An arginine sits in the middle of this binding site, on a helix of an ArnR1-like winged helix-turn-helix domain-containing protein. Nearby lie more charged side chains and a set of strands rich in aromatic rings.

The target sequence: MGKTLEPVAIFALRKSRIRREVLGYLISIYPSKSYASEIARKTRLRATDVCGALNGLSDRFKKETSLVDLNLVEKTEKDNYIFYRATELGARTWNTIRE

The starting design, a 77-residue minibinder: NIHISPVSEEEALFVIRNAKKVKALFEKRAREKIEEIKTSENREKVIAEYREQLSLFELLMNNAMYDLRLYEESLLQ

Structure prediction before any mutation:
Amino acid sequence: MGKTLEPVAIFALRKSRIRREVLGYLISIYPSKSYASEIARKTRLRATDVCGALNGLSDRFKKETSLVDLNLVEKTEKDNYIFYRATELGARTWNTIRE
Amino acid sequence: NIHISPVSEEEALFVIRNAKKVKALFEKRAREKIEEIKTSENREKVIAEYREQLSLFELLMNNAMYDLRLYEESLLQ
């Protein structure tokens, strides 16, 4: 996995409302981190969809276009939990698609 | 900093329903991976994918339990 080109990230966000909602939420709480269950609660999305958008889970959410692999979101593991935070690239890409 | 928000009764029920759906999905995916291992020419790759799925499932369940503990704590106030 390398750094994601901006056009690919823009396409991935435009293709998936779920990716946009997850990223948008994480931007709104930046610089705080969150976890899949809290994200799902606040976005009213299914937890499987949240994890799919963040990490890739199935054919519907491919790993290569996941928010983590696109470097729009970073993850940290601590004490058997995974936490997520929007990156600067994530915020810039988000602003690009809103225009 | 970790963003922690209070968990209401309605949200706790939502978390429980999500956890049930996550469990059912991963049971289905596990069965599919087990069958794939039987027919795969690259068993090591399929086993690695299975391990990754289990790890993700465990972490999702831990996150759900964390939320349910937050709800429990709210009841003690």

That arginine is the target's Arg41, and the binder meets it with an N-terminal loop and two helices. Each step below makes one or two replacements in the baseline, the best design so far. All structures are computer models, and the effects on binding are predicted from those modelled interfaces rather than measured.

We begin with Asn18Glu, in the binder's first helix. Against the starting design, the predicted binding outcome is a gain. The asparagine rests against the target's Ala47, and glutamate keeps that contact while adding a hydrogen bond to the alanine's backbone. Its longer reach and charged tip probably suit that bond, outweighing a lost contact between binder Phe14 and target Arg44. Glu18 joins the baseline.

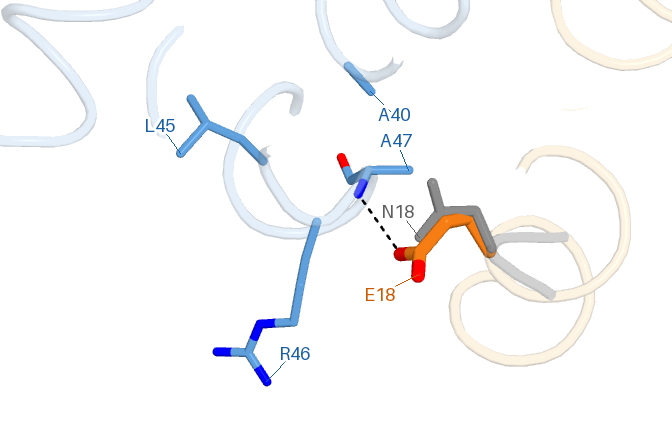
Asn18Glu, with the old side chain in gray, the new one in orange, and target residues Ala40, Leu45, Arg46 and Ala47 in blue. These views use one predicted model apiece and draw its polar contacts as dashes; the text follows the consensus of the predictions, so the two can differ.

With Val15Trp, one turn earlier in the same helix, predicted binding goes down sharply. Valine sits against the target's Arg41, whereas the tryptophan variant cannot be placed on the target with confidence. A double ring is likely too much for the space a small branched side chain fills. Val15 stays.

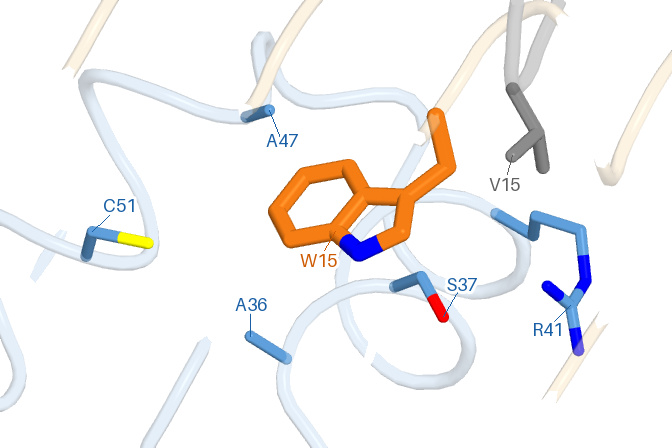
Val15Trp among target residues Ser37, Arg41, Ala47 and Cys51.

Given Glu11Gln, also in the first helix, the model expects greatly diminished binding. The glutamate forms salt bridges with the target's Arg41 and Lys42, and with glutamine no reliable complex emerges. The two side chains are nearly the same shape, which points to the negative charge as the important feature. The baseline keeps Glu11.

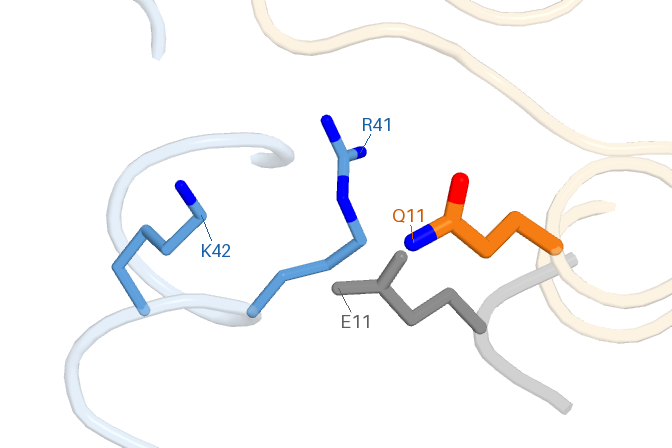
Glu11Gln beside the target's Arg41 and Lys42.

The next step pairs Asn1Leu, at the start of the loop, with Glu18Leu. In this variant, the predicted interaction is much weaker. Binder Asn1 shares a backbone hydrogen bond with target Lys33, and the variant yields no trustworthy structure for comparison. Leucine cannot reproduce Glu18's bond to target Ala47, but either replacement could be responsible. Neither is kept.

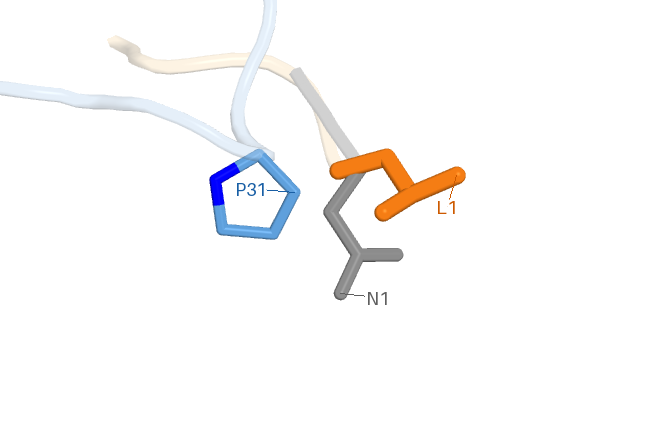
Asn1Leu near the target's Pro31.

For Leu56Val, in the second helix, the computed binding outcome is a loss. Leucine touches the target's Asn55 and Leu57, while valine reaches only Leu57. Binder Asn63 gains a hydrogen bond to the backbone of target Ala36, but that apparently cannot make up for a shorter side chain that is also less at home in a helix. Leu56 remains.

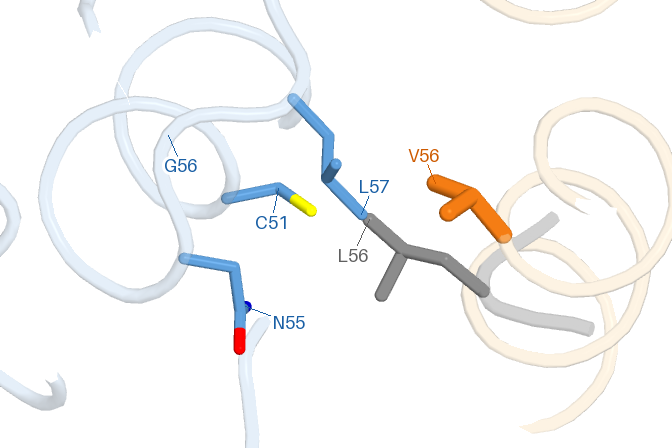
Leu56Val with target residues Cys51, Asn55 and Leu57.

Back in the first helix, Glu18Arg sends predicted binding far down. Glutamate's hydrogen bond to the target's Ala47 backbone gives way to a complex too uncertain to read. Arginine is a donor where glutamate is an acceptor, and its positive charge may sit badly near target Arg46. The baseline is unchanged.

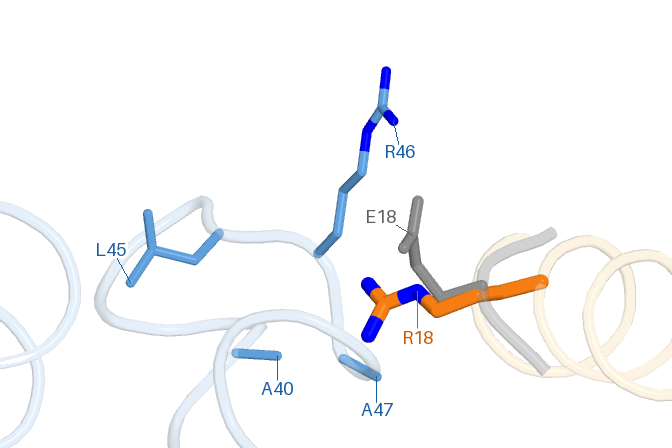
Glu18Arg next to the target's Leu45, Arg46 and Ala47.

Given His3Tyr, in the loop, the model expects diminished binding. Tyrosine preserves histidine's contact with target Ile29 and its backbone bond to target Lys33, and also touches the target's Ser32 and Glu38. Those contacts do not explain the loss, although binder Lys21 now lies near target Arg46, where like charges may repel. His3 is retained.

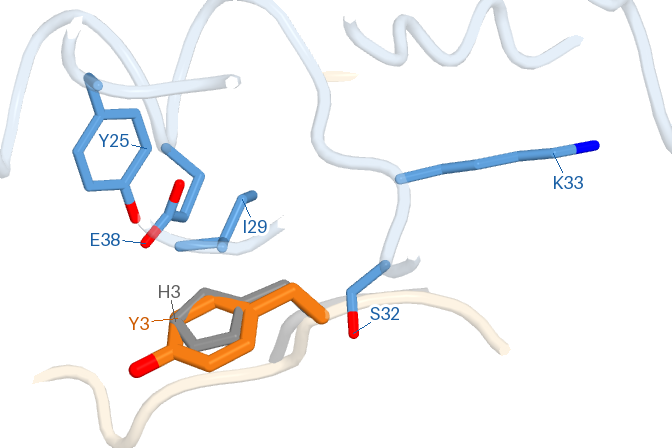
His3Tyr among target residues Ile29, Ser32, Lys33 and Glu38.

In the Ser5Val variant, further along the loop, the predicted interaction is severely weakened. Serine hydrogen-bonds to the target's Glu38 and Arg41, and with valine the model settles on no convincing arrangement. The likely problem is a greasy side chain, with no hydroxyl, placed among charged groups. Ser5 stays.

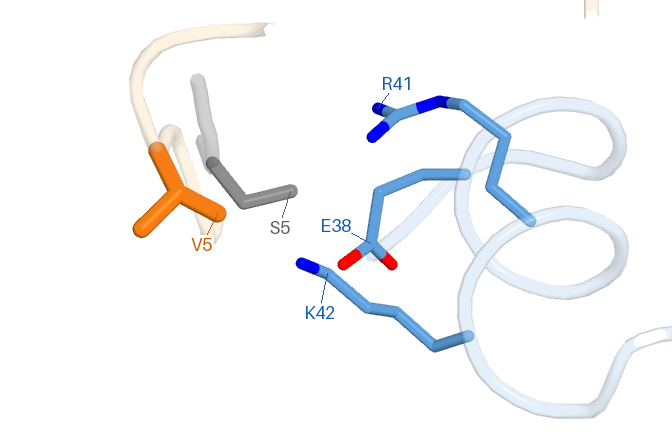
Ser5Val beside the target's Glu38, Arg41 and Lys42.

The predicted binding outcome for Asn63Val, in the second helix, is a large loss. Asparagine lies against the target's Tyr35, and the valine variant has no dependable placement. That contact alone hardly explains the drop, though valine's branching close to the backbone may fit poorly here. The replacement is dropped.

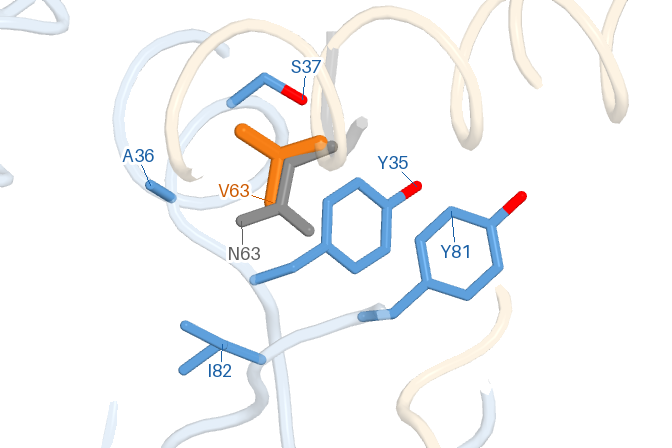
Asn63Val with target residues Tyr35, Ala36, Tyr81 and Ile82.

With Ile2Trp, in the loop, predicted binding goes up. Isoleucine touches the target's Phe83, and tryptophan spans both that ring and target Tyr81, so a broad flat side chain seems to suit this aromatic patch. Binder His3 also gains a hydrogen bond to target Tyr25, while binder Asn63 meets the target's Tyr81 and bonds to its Ile82 backbone. Trp2 enters the baseline.

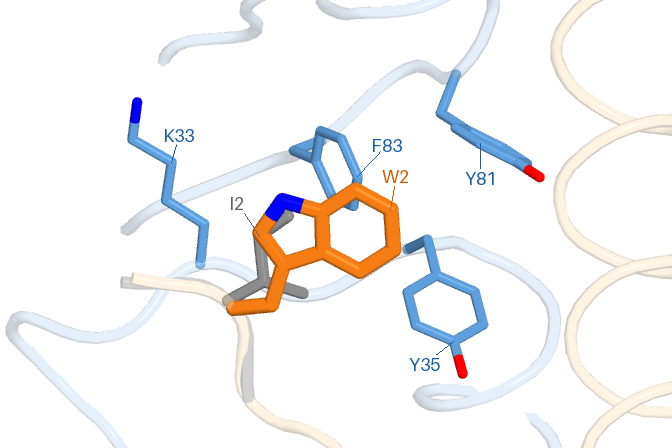
Ile2Trp near the target's Lys33, Tyr35, Tyr81 and Phe83.

Given Glu18Lys, in the first helix, expected binding is greatly diminished. No credible complex is found, and lysine cannot accept a hydrogen bond from the target's Ala47 backbone as glutamate can. Together with the asparagine, leucine and arginine variants, this suggests the position favors an acceptor, ideally a negative one. Glu18 holds.

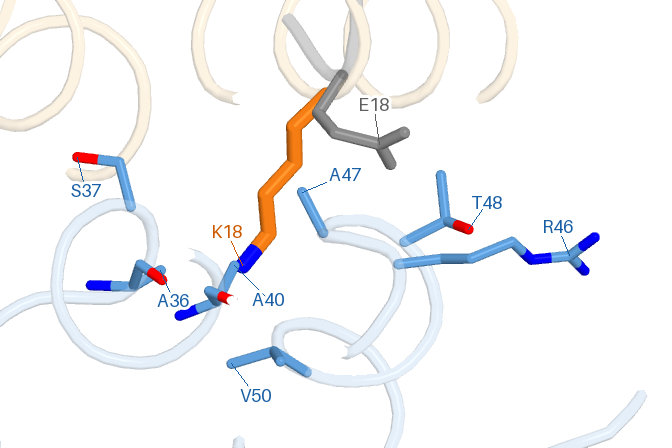
Glu18Lys laid onto the earlier design's pose, with target residues including Ala40, Arg46, Ala47 and Thr48.

Next, Trp2Ile in the loop comes with Glu58Lys in the second helix, and the predicted interaction is strengthened. Ile2 gives up target Tyr81 but keeps target Phe83, and the backbone of binder Pro6 gains a hydrogen bond to target Arg41. Neither side chain at position 58 makes lasting contact with the target. Yet this design differs from the earlier Ile2 baseline only by Lys58, which suggests an indirect benefit, perhaps through overall charge. Both replacements carry forward.

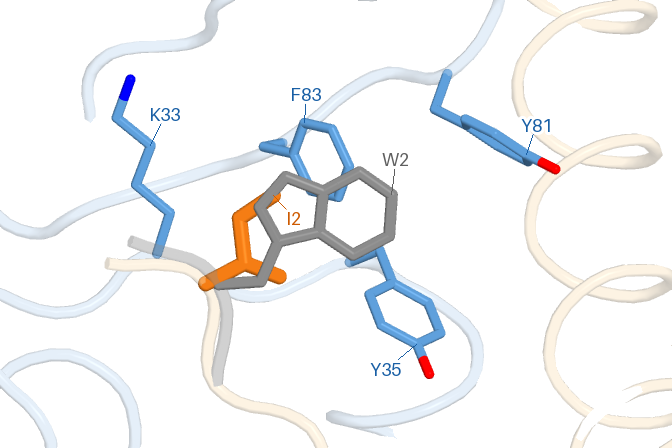
Trp2Ile with target residues Lys33, Tyr35, Tyr81 and Phe83.

For Ser55His, in the second helix, the computed binding outcome is a gain. Serine has no consistent partner, whereas histidine hydrogen-bonds to Glu77 on a target strand. Elsewhere, binder Val7 picks up contact with target Arg41, and binder His3 loses its bond to target Tyr25. The longer polar side chain plausibly helps by extending the interface. His55 joins the baseline.

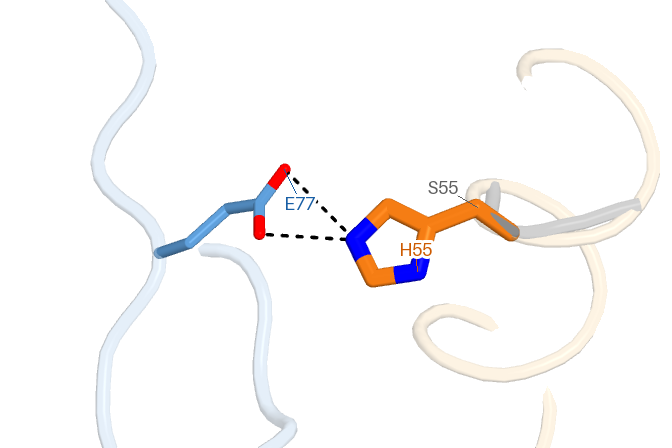
Ser55His beside the target's Glu77.

With Ser5Asp in the loop and Ala64Phe in the second helix, predicted binding stays about where it is. Aspartate trades serine's bonds to target Glu38 and Arg41 for a salt bridge with target Lys42, and sits near Glu38's like charge. Binder Glu11 loses its own bridge to Lys42, and binder Pro6 and Val7 let go of Arg41. Meanwhile, phenylalanine covers the target's Ser37 and Ala47, where alanine only grazes Ser37. The effects may cancel, and neither replacement is adopted.

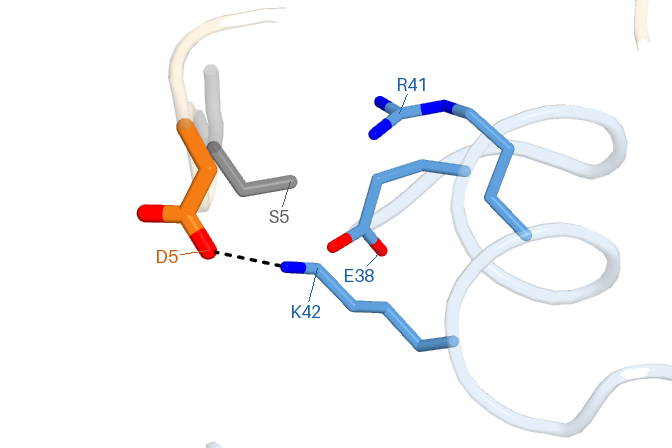
Ser5Asp among the target's Glu38, Arg41 and Lys42.

Given Phe14Asp, in the first helix, the model expects weaker binding. The ring lies against the target's Ala40 and Arg41, while aspartate finds no stable partner. Binder Val7 also slips off Arg41, and binder Glu11 loses its salt bridges. Even beside a positive patch, this position appears to need nonpolar bulk. Phe14 stays.

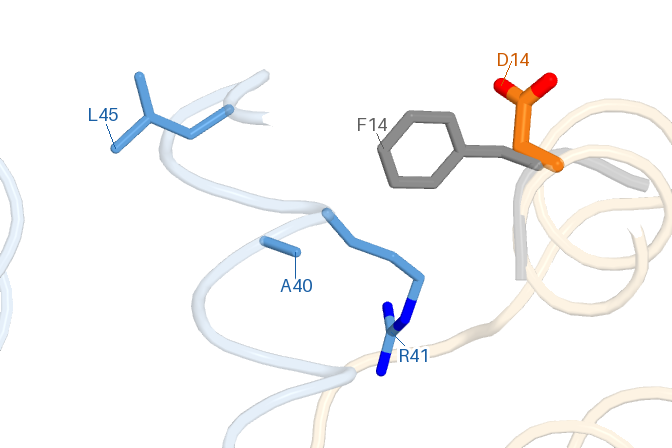
Phe14Asp near target residues Ala40, Arg41 and Leu45.

In the Leu60Glu variant, altered in the second helix, the predicted interaction is roughly preserved. Leucine touches target Cys51, whereas glutamate meets the target's Ile82 and hydrogen-bonds to its Tyr84. Binder Leu25 also gains contact with target Leu57. It looks like an even trade, and the baseline keeps Leu60.

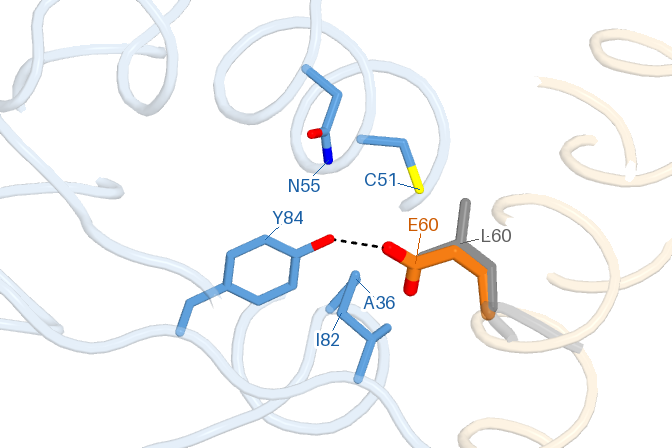
Leu60Glu with the target's Cys51, Ile82 and Tyr84.

For Ser5Asp with Val7Ile, both in the loop, the predicted binding outcome is a loss. Aspartate again swaps serine's hydrogen bonds for a bridge to target Lys42, close to negative target Glu38. Binder Glu11 loses Lys42, and binder Pro6 and Arg29 lose hydrogen bonds to target Arg41 and Leu57, respectively. Isoleucine touches Arg41 just as valine does. Asp5 may carry a cost that Phe64 offsets in the other pairing, but none of these replacements is tested alone. The baseline stands.

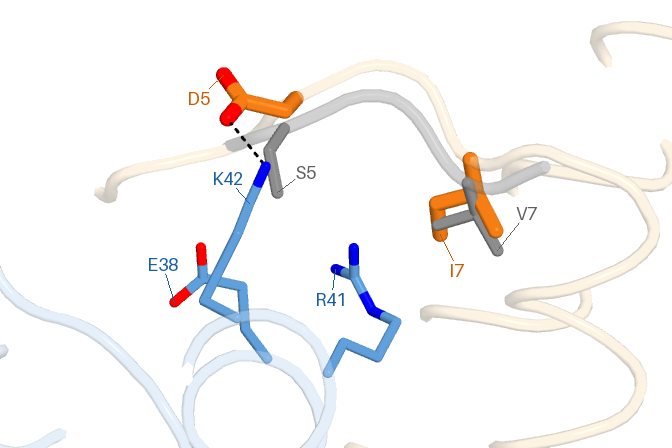
Ser5Asp and Val7Ile beside target residues Glu38, Arg41 and Lys42.

With Val22Met, in the first helix, predicted binding more or less stays put. Methionine keeps valine's contacts with the target's Ala47 and Thr48 and reaches its Cys51. Binder Phe26 also meets Cys51 and binder Glu18 touches target Arg46, while binder Arg29 loses its packing against target Leu57. The extra reach brings no evident advantage, so Val22 remains.

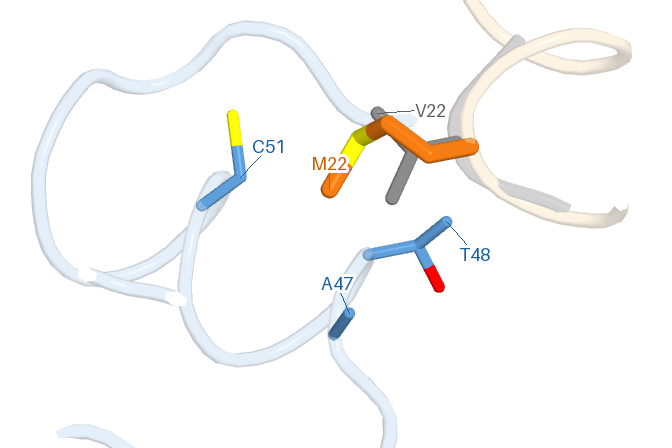
Val22Met near the target's Ala47, Thr48 and Cys51.

Given Asp67Gln, in the second helix, the model expects much poorer binding. Aspartate hydrogen-bonds to the target's Tyr35 and Ser37 and forms a salt bridge with its Arg41. Glutamine still touches these residues and hydrogen-bonds to Ser37 and Arg41, but the salt bridge and the Tyr35 bond are gone. Binder Ser5 also switches from target Glu38 to target Lys42, while binder Val7 loses Arg41 and binder Glu11 loses its bridge to Lys42. Neutral hydrogen bonds seem a poor substitute for the charge, and Asp67 is kept.

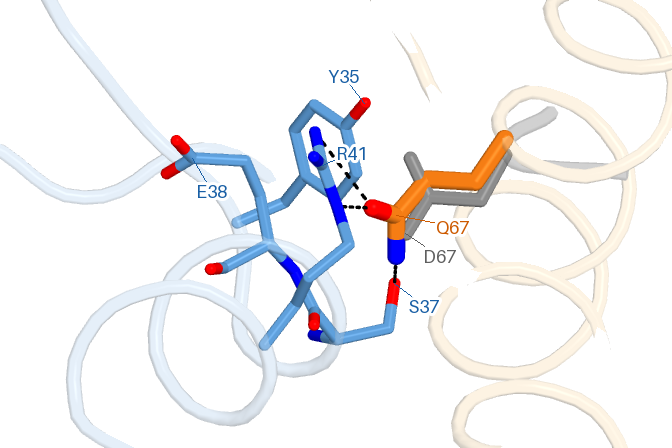
Asp67Gln among target residues Tyr35, Ser37, Glu38 and Arg41.

The best design of the series carries Asn18Glu, Ser55His and Glu58Lys, and is predicted to bind far better than the start, with a confidently modelled interface.

Its sequence: NIHISPVSEEEALFVIREAKKVKALFEKRAREKIEEIKTSENREKVIAEYREQLHLFKLLMNNAMYDLRLYEESLLQ

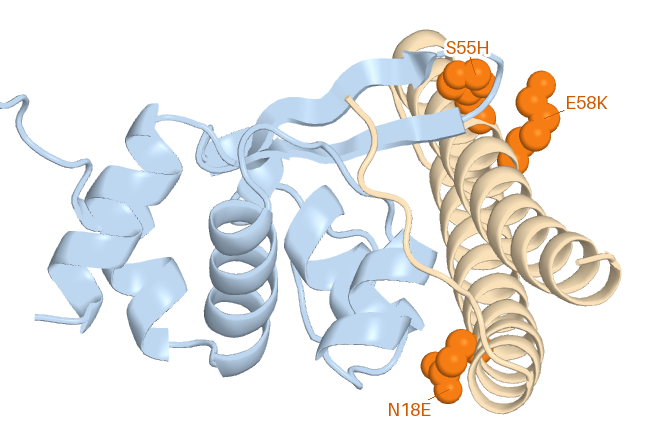
The whole final complex, with the target in pale blue, the binder in pale orange, and side chains that differ from the start as orange spheres.

Above all, the predictions favor a binder that surrounds the target's Arg41. On the binder, that means negative charges at Glu11 and Asp67, a small hydroxyl at Ser5, a nonpolar ring at Phe14 and a compact side chain at Val15. Further out, they favor Glu18 bonding to the target's Ala47 backbone, His55 reaching target Glu77, a full-length leucine at 56 and asparagine at 63. The loop pairs its backbone with target Lys33, fares better with histidine than tyrosine at 3, and sets a hydrophobic residue at 2 against target Phe83. Tryptophan helps there but is untested alongside Lys58, which itself seems to help without a steady contact.

Binder positions 22 and 60 show some latitude. What the predictions advise against is neutralizing the acids around the target's arginine, putting a positive charge at binder position 18, crowding position 15, exchanging the ring at 14 for an acid, or replacing the polar side chains at 5 and 63 with valine.